Mutational analysis of a nanobody modelled against an ABM domain-containing protein

The target is an ABM domain-containing protein from Eggerthellaceae, possibly represented here by a single domain, and the binder is a nanobody (VHH). All structures and binding outcomes below come from computation, and none has been measured.

Target sequence: MIKVVANHVVLESRIDEFLEAGRQMIEASSNDVGNVHYTLNKNVQRGNEFAIIEMWESQEALAAHMESDHFKKYAPLMGSMLVEEPAIDVYEEV

Starting nanobody: QVQLQESGGGLVQAGGSLRLSCAASGRVEGILSMGWFRQAPGKEREFVAAIGVRSGSTNYADSVKGRFTISRDNAKNTVYLQMNSLKPEDTAVYYCAALSFLPGGQIPAYWGQGTQVTVSS

In silico complex, binder last:
Amino acid sequence: MIKVVANHVVLESRIDEFLEAGRQMIEASSNDVGNVHYTLNKNVQRGNEFAIIEMWESQEALAAHMESDHFKKYAPLMGSMLVEEPAIDVYEEV
Amino acid sequence: QVQLQESGGGLVQAGGSLRLSCAASGRVEGILSMGWFRQAPGKEREFVAAIGVRSGSTNYADSVKGRFTISRDNAKNTVYLQMNSLKPEDTAVYYCAALSFLPGGQIPAYWGQGTQVTVSS
């Protein structure tokens, strides 16, 4: 079981656009083979920071997700709206 | 770092064709996918087409399906966008983009400078 936290620090002026692209990414990615969980979450302290929190059955499922049509479409768009590169951390349960 | 250089833009009459090229250089070994996006004046940047580097799988925006074809030359790290049956609505700056996988799990997007495509009626 693979867990991912992908944090995005979004340009203040682009939040609504970021969230619309994010909604499309969430909907499509939740249907990917081996996806257990895929949500977009707002930081409760910093309103321009949003995390995608993901759970995958395997590393192979995560790798296939990164080759998906929706990833190729929405990841570059979402990445273009950020203050800095997304911070992506990958975890296994201990 | 990945550097992207677009070429092939220009002025063309409606119904005409253009072929855009995007050459990648630098740390090309980590590239997962390459694609094309476009931005018309006063509009947000929108998806046009993408191709997976390892899989060769392609996807297109509905507005360009059947008219545009994305392809890749693996030996040259170059993607192409063949644009046929062009419409005035296709007028935009076209940007090449690449998603790259870095050590440490980061997946940055790299962008070219853009090339102008103008379709006259």

The site centres on the target's helical surface from Met66 to Ser80, where exposed hydrophobic residues lie among charged ones, and extends to a loop at Glu85 and a strand at Ile88. The nanobody meets it with framework residues and its complementarity-determining regions (CDRs). Numbering is sequential along each chain and follows no antibody scheme. Each trial mutates the working design, meaning the best nanobody so far, and is compared with it.

1. Carrying I107Y + P108S, the binder is predicted to bind better than the starting design. In CDR3, Tyr107 keeps isoleucine's contacts with target Phe71 and Ile88 but leaves Met66. Ser108 hydrogen-bonds to target Glu85, which proline only rested against, and binder Gln106 gains a hydrogen bond to the Ile88 backbone. A ring facing hydrophobic residues and a hydroxyl facing a carboxylate are both plausible contributors. Both mutations enter the working design.

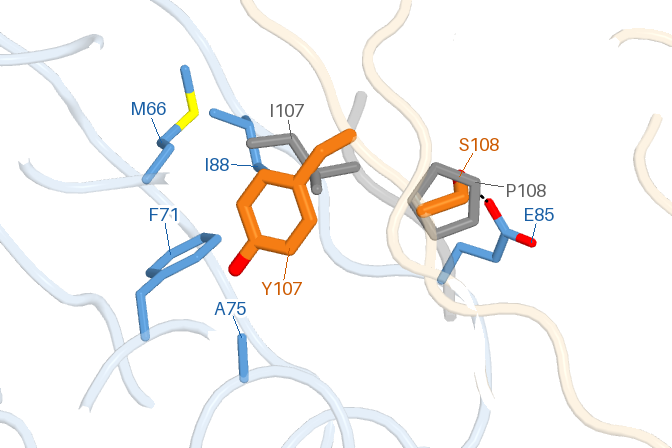
I107Y + P108S beside target Met66, Phe71, Glu85 and Ile88, with old side chains gray, new ones orange and target residues blue. Each close-up shows one of several predicted models, with close polar atoms joined by dashes; the discussion ignores those that don't recur across predictions.

2. If the binder takes on Y107M + S108W, its engagement with the target will likely be severely impaired. Met107 reaches target Met66 and keeps Phe71 but loses Ile88. Trp108 lies along target Glu84, Glu85 and Pro86 without serine's hydrogen bond. Binder Gln106 loses its backbone bond, and binder Arg54 its salt bridge to target Glu67. Bulk against the acidic loop seems a poor substitute for polar pairing.

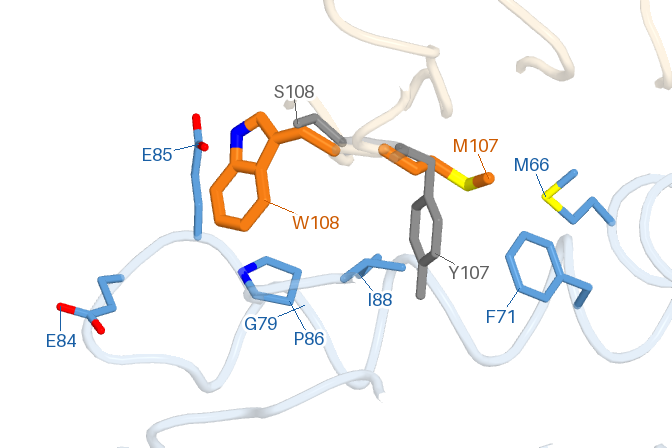
Y107M + S108W with target Met66, Phe71, Glu84, Glu85, Pro86 and Ile88.

3. G52W + T58R versus the working design: the predicted binding advantage lies heavily with the working design. These CDR2 positions originally graze target Lys72 and Asp69, respectively. The variant cannot be placed reliably, so its contacts are unknown. Tryptophan may need more room than glycine leaves, though the arginine could also be responsible.

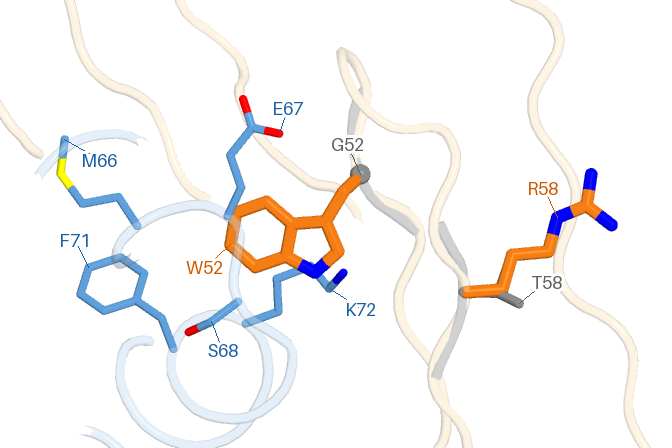
G52W + T58R laid onto the earlier design's pose, near target Glu67, Phe71 and Lys72.

4. With S57Y + A109K under evaluation, the result is a much looser predicted binder than the working design. Ser57 in CDR2 lightly contacts target Asp69 and Lys72, while Ala109 in CDR3 brushes Pro76. No dependable binding mode emerges for the variant. A charge beside the nonpolar Pro76 could be costly, as could a large ring replacing serine.

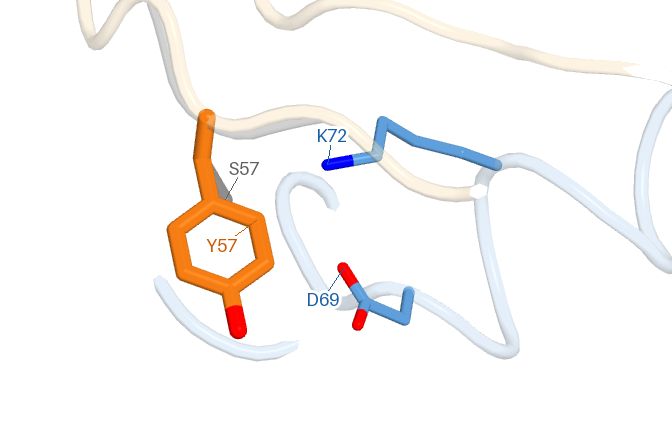
S57Y laid onto the earlier design's pose, with target Asp69 and Lys72.

5. Carrying A97R + G104A, the binder is expected to bind far worse than the working design. Both original CDR3 residues make marginal contacts, Ala97 with target Pro76 and Gly104 with Val90. The variant's placement is uncertain. Arginine may crowd the base of the loop, or losing glycine may restrict the loop's shape.

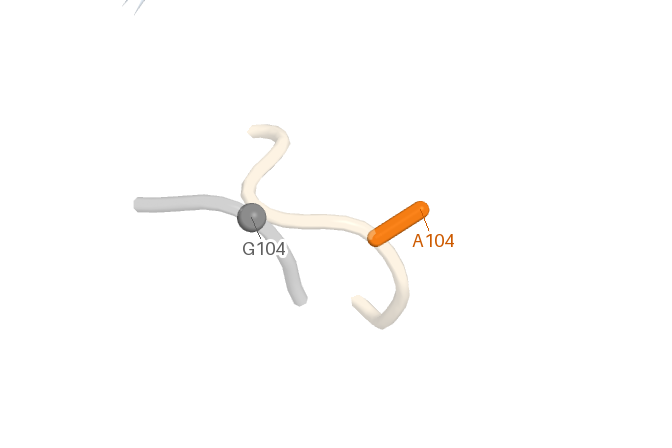
G104A laid onto the earlier design's pose, with no target residue close enough to be drawn.

6. If the binder takes on A50G + G52S, its predicted engagement is sharply weakened. In CDR2, removing the Ala50 methyl group ends a steady contact with target Lys72. Ser52 hydrogen-bonds to Glu67 and Lys72, where glycine only skimmed the lysine, while binder Gln106 loses its bond to the target's Ile88 backbone. The new polar contacts apparently fail to offset the losses.

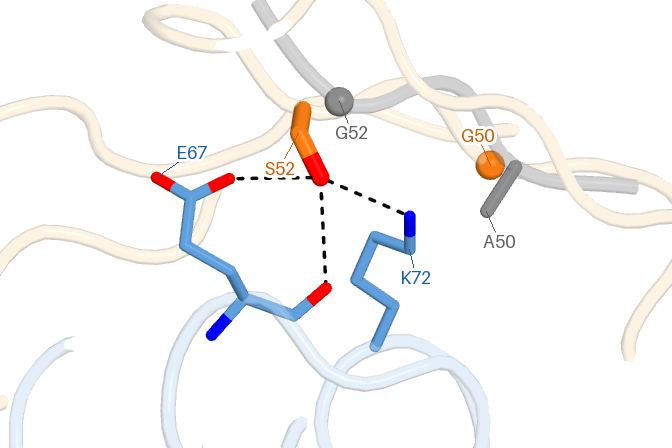
A50G + G52S with target Glu67 and Lys72.

7. S33Y + S55A versus the working design: predicted binding favors the working design by a wide margin. Ser33 in CDR1 rests against target Lys72, and Ser55 in CDR2 just reaches Glu67. The variant has no trustworthy pose, so contacts cannot show whether the added phenol or the lost serine hydroxyl matters more.

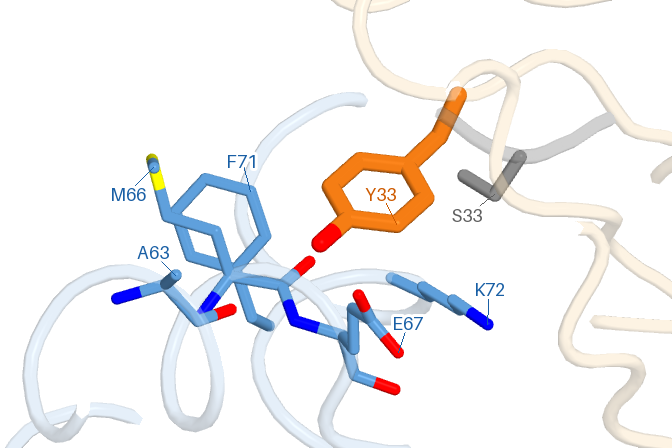
S33Y with target Met66, Glu67, Phe71 and Lys72.

8. The next pair evaluated is S33F + A109I, which yields a tighter predicted binder than the working design. Phe33 keeps serine's contact with target Lys72 and adds Phe71 and Pro76. Ile109 sits firmly on Pro76, which alanine only brushed. Binder Leu99 loses target Ala75 and Pro76, and the Gln106 backbone bond disappears. Fuller nonpolar coverage of the helical surface probably outweighs these losses, though the credit cannot be divided. Both mutations are retained.

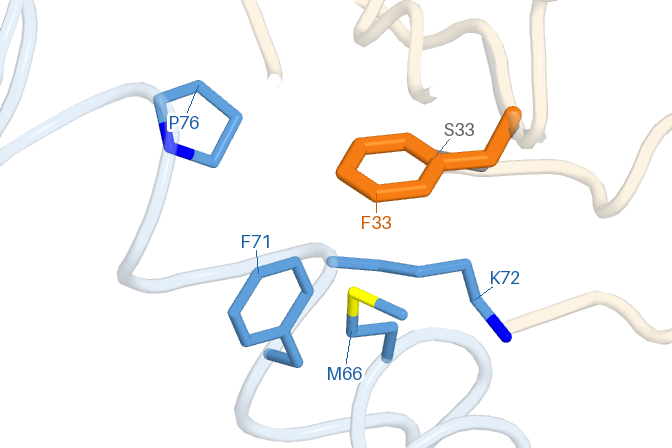
S33F with target Met66, Phe71, Lys72 and Pro76.

9. Carrying F33Y + S108A, the binder is greatly impaired in predicted binding relative to the working design. One mutation adds a hydroxyl to the ring covering target Phe71, Lys72 and Pro76, and the other removes the hydroxyl that bonds to Glu85. Either could be harmful, and the variant's position is too uncertain to distinguish them.

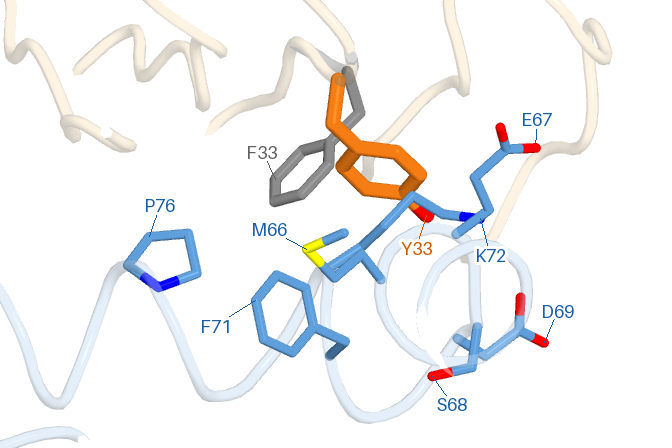
F33Y laid onto the earlier design's pose, with target Phe71, Lys72 and Pro76.

10. If the binder takes on R54V + S57Q, its engagement will likely be much poorer. In the working design, these CDR2 residues make only light contacts, Arg54 with target Glu67 and Ser57 with Asp69 and Lys72. The variant lacks a reliable pose. Removing a positive charge near acidic residues may hurt, as may enlarging residue 57, a change shared with trial 4.

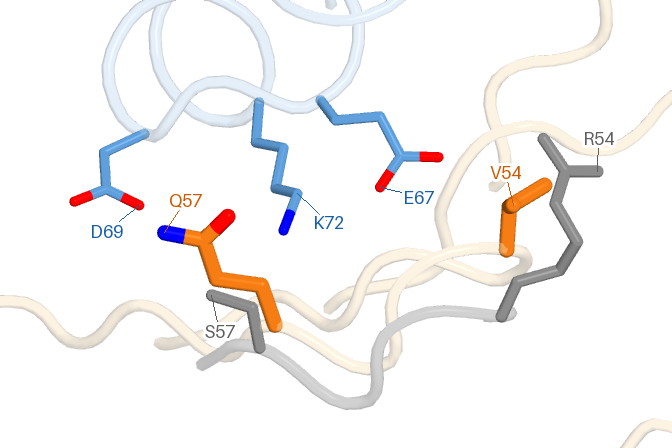
R54V + S57Q with target Glu67, Asp69 and Lys72.

11. F33W versus the working design: a large predicted binding advantage goes to the working design. Trp33 retains target Phe71, Lys72 and Pro76 and hydrogen-bonds to the Met66 backbone. Binder Tyr107 gains contact with Met66, and Ile109 with Ala75, but binder Asn59 loses its hydrogen bond to the target's Asp69 backbone. The larger ring may shift the neighboring CDR2 unfavorably, a cost the added contacts would not repay.

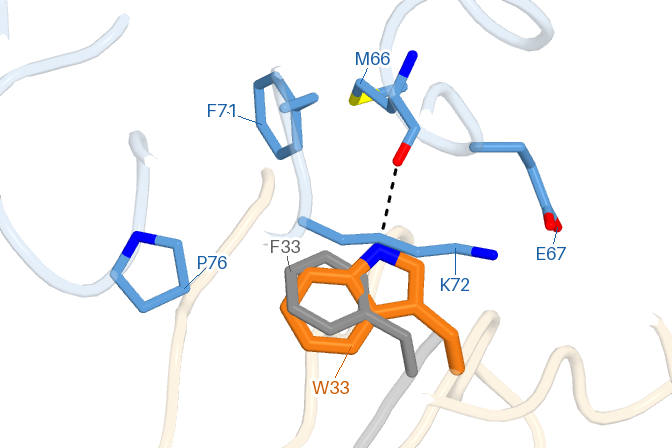
F33W with target Met66, Phe71, Lys72 and Pro76.

12. With L99V under evaluation, the result is a tighter predicted binder than the working design. Leu99 in CDR3 presses against target Phe71, whereas the shorter valine only grazes Phe71 and Pro76. Binder Ile109 also loses its contact with Pro76. The contacts do not explain the gain, although valine might ease crowding beside binder Phe33, which covers the same patch. The mutation is carried forward.

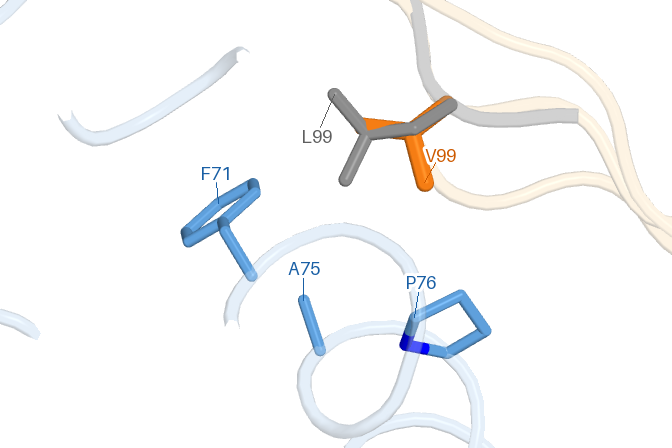
L99V with target Phe71, Ala75 and Pro76.

13. Carrying F33Y alone, the binder is predicted to bind far worse than the working design. Tyr33 preserves phenylalanine's contacts with target Phe71, Lys72 and Pro76 and hydrogen-bonds to the Phe71 backbone, while binder Ser57 gains a backbone hydrogen bond with Lys72. These contacts reveal no defect. The added hydroxyl may be costly to bury or accommodate, consistent with the tyrosine variants in trials 7 and 9.

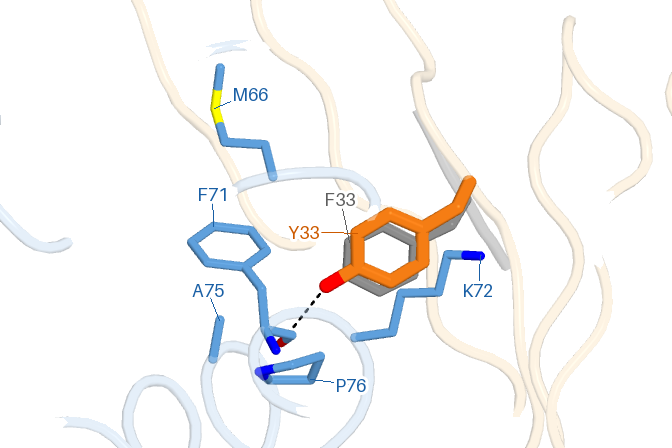
F33Y with target Phe71, Lys72, Ala75 and Pro76.

14. If the binder takes on G52D, its engagement is expected to be strongly impaired. Where glycine skimmed target Lys72, aspartate puts a negative charge close to Glu67. Binder Asn59 trades its bond to the Asp69 backbone for another with the same residue, Ser57 bonds to Lys72, and Ile109 regains Pro76. Repulsion between the carboxylates is the likeliest reason for the decline.

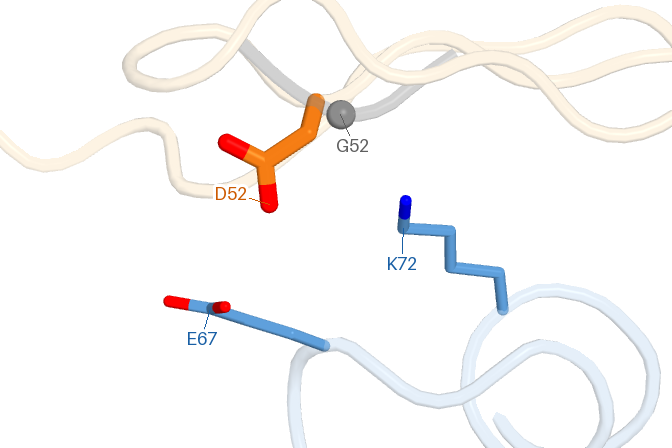
G52D with target Glu67 and Lys72.

15. V99R + F101Y versus the working design: the working design is far ahead in predicted binding. In CDR3, Val99 lightly contacts target Phe71 and Pro76, and Phe101 leans on Met66. The variant cannot be positioned with confidence. Both mutations bring polar groups toward hydrophobic surface, which may disfavor the complex.

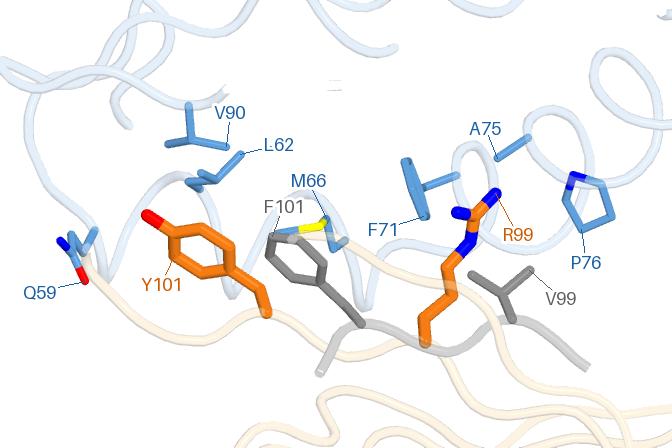
V99R + F101Y laid onto the earlier design's pose, with target Met66, Phe71 and Pro76.

16. The pair evaluated here is L32I + G52S, and the resulting binder is predicted to be about as tight as the working design. Ile32 in CDR1 contacts target Met66 just as leucine does. Ser52 hydrogen-bonds to Lys72, binder Ser57 gains a backbone bond with that lysine, and Ile109 returns to Pro76. Serine thus seems tolerable at position 52, which casts suspicion on A50G in trial 6, although the backgrounds differ. Neither mutation is kept.

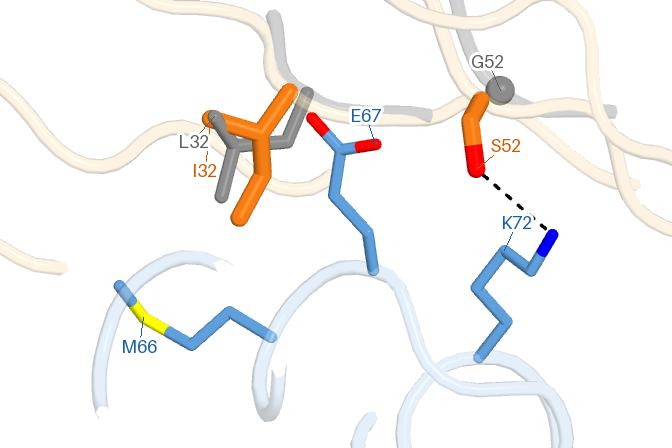
L32I + G52S with target Met66, Glu67 and Lys72.

17. Carrying N59R + Y107F, the binder falls far below the working design in predicted binding. Asn59 in CDR2 lies against target Asp69 and bonds to its backbone, while Tyr107 covers Phe71, Pro86 and Ile88. No credible pose is found for the variant. Arginine may be too long to reproduce asparagine's bond, but the missing tyrosine hydroxyl could also matter.

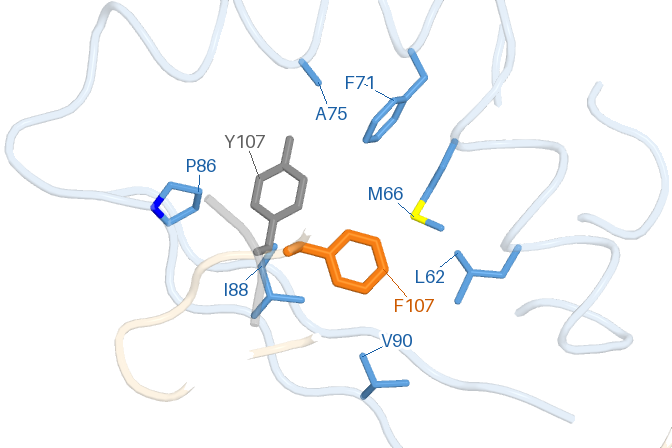
Y107F with target Met66, Phe71, Pro86 and Ile88.

The best design overall comes from trial 12 and carries S33F + L99V + I107Y + P108S + A109I. It is predicted to bind far better than the starting nanobody, with a confidently modelled interface.

Final nanobody: QVQLQESGGGLVQAGGSLRLSCAASGRVEGILFMGWFRQAPGKEREFVAAIGVRSGSTNYADSVKGRFTISRDNAKNTVYLQMNSLKPEDTAVYYCAAVSFLPGGQYSIYWGQGTQVTVSS

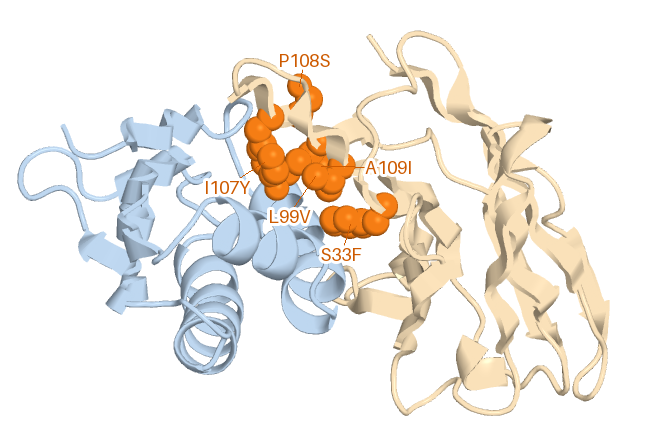
The whole final complex, with the target pale blue, the binder pale orange and side chains that differ from the start as orange spheres.

Against this target, the predictions favor closely fitted hydrophobic coverage with polar contacts at its edges. Binder Phe33 spans target Phe71, Lys72 and Pro76, and Tyr107 links Phe71 to Pro86 and Ile88. Leu32 and Phe101 cover target Met66, Ile109 rests on Gly79, and position 99 does better with valine than leucine. Framework Phe37, Arg45, Phe47 and Trp111 collectively contact target Lys73, Pro76, Leu77 and Ser80. At the edges, the favored design keeps Ala50 against target Lys72 and short hydrogen-bonding side chains, Asn59 for the Asp69 backbone and Ser108 for Glu85. Binder Glu44 remains near the like-charged target Glu17, an untested feature.

The clearest things to avoid in these predictions are tyrosine or tryptophan at binder position 33 and aspartate at 52, where glycine or serine appears acceptable. Paired mutations also suggest caution with bulk at 52, 57 or 108, positive charge at 97, 99 or 109, and replacement of Ala50 or Asn59. Extra hydrogen bonds alone do not ensure better predicted binding.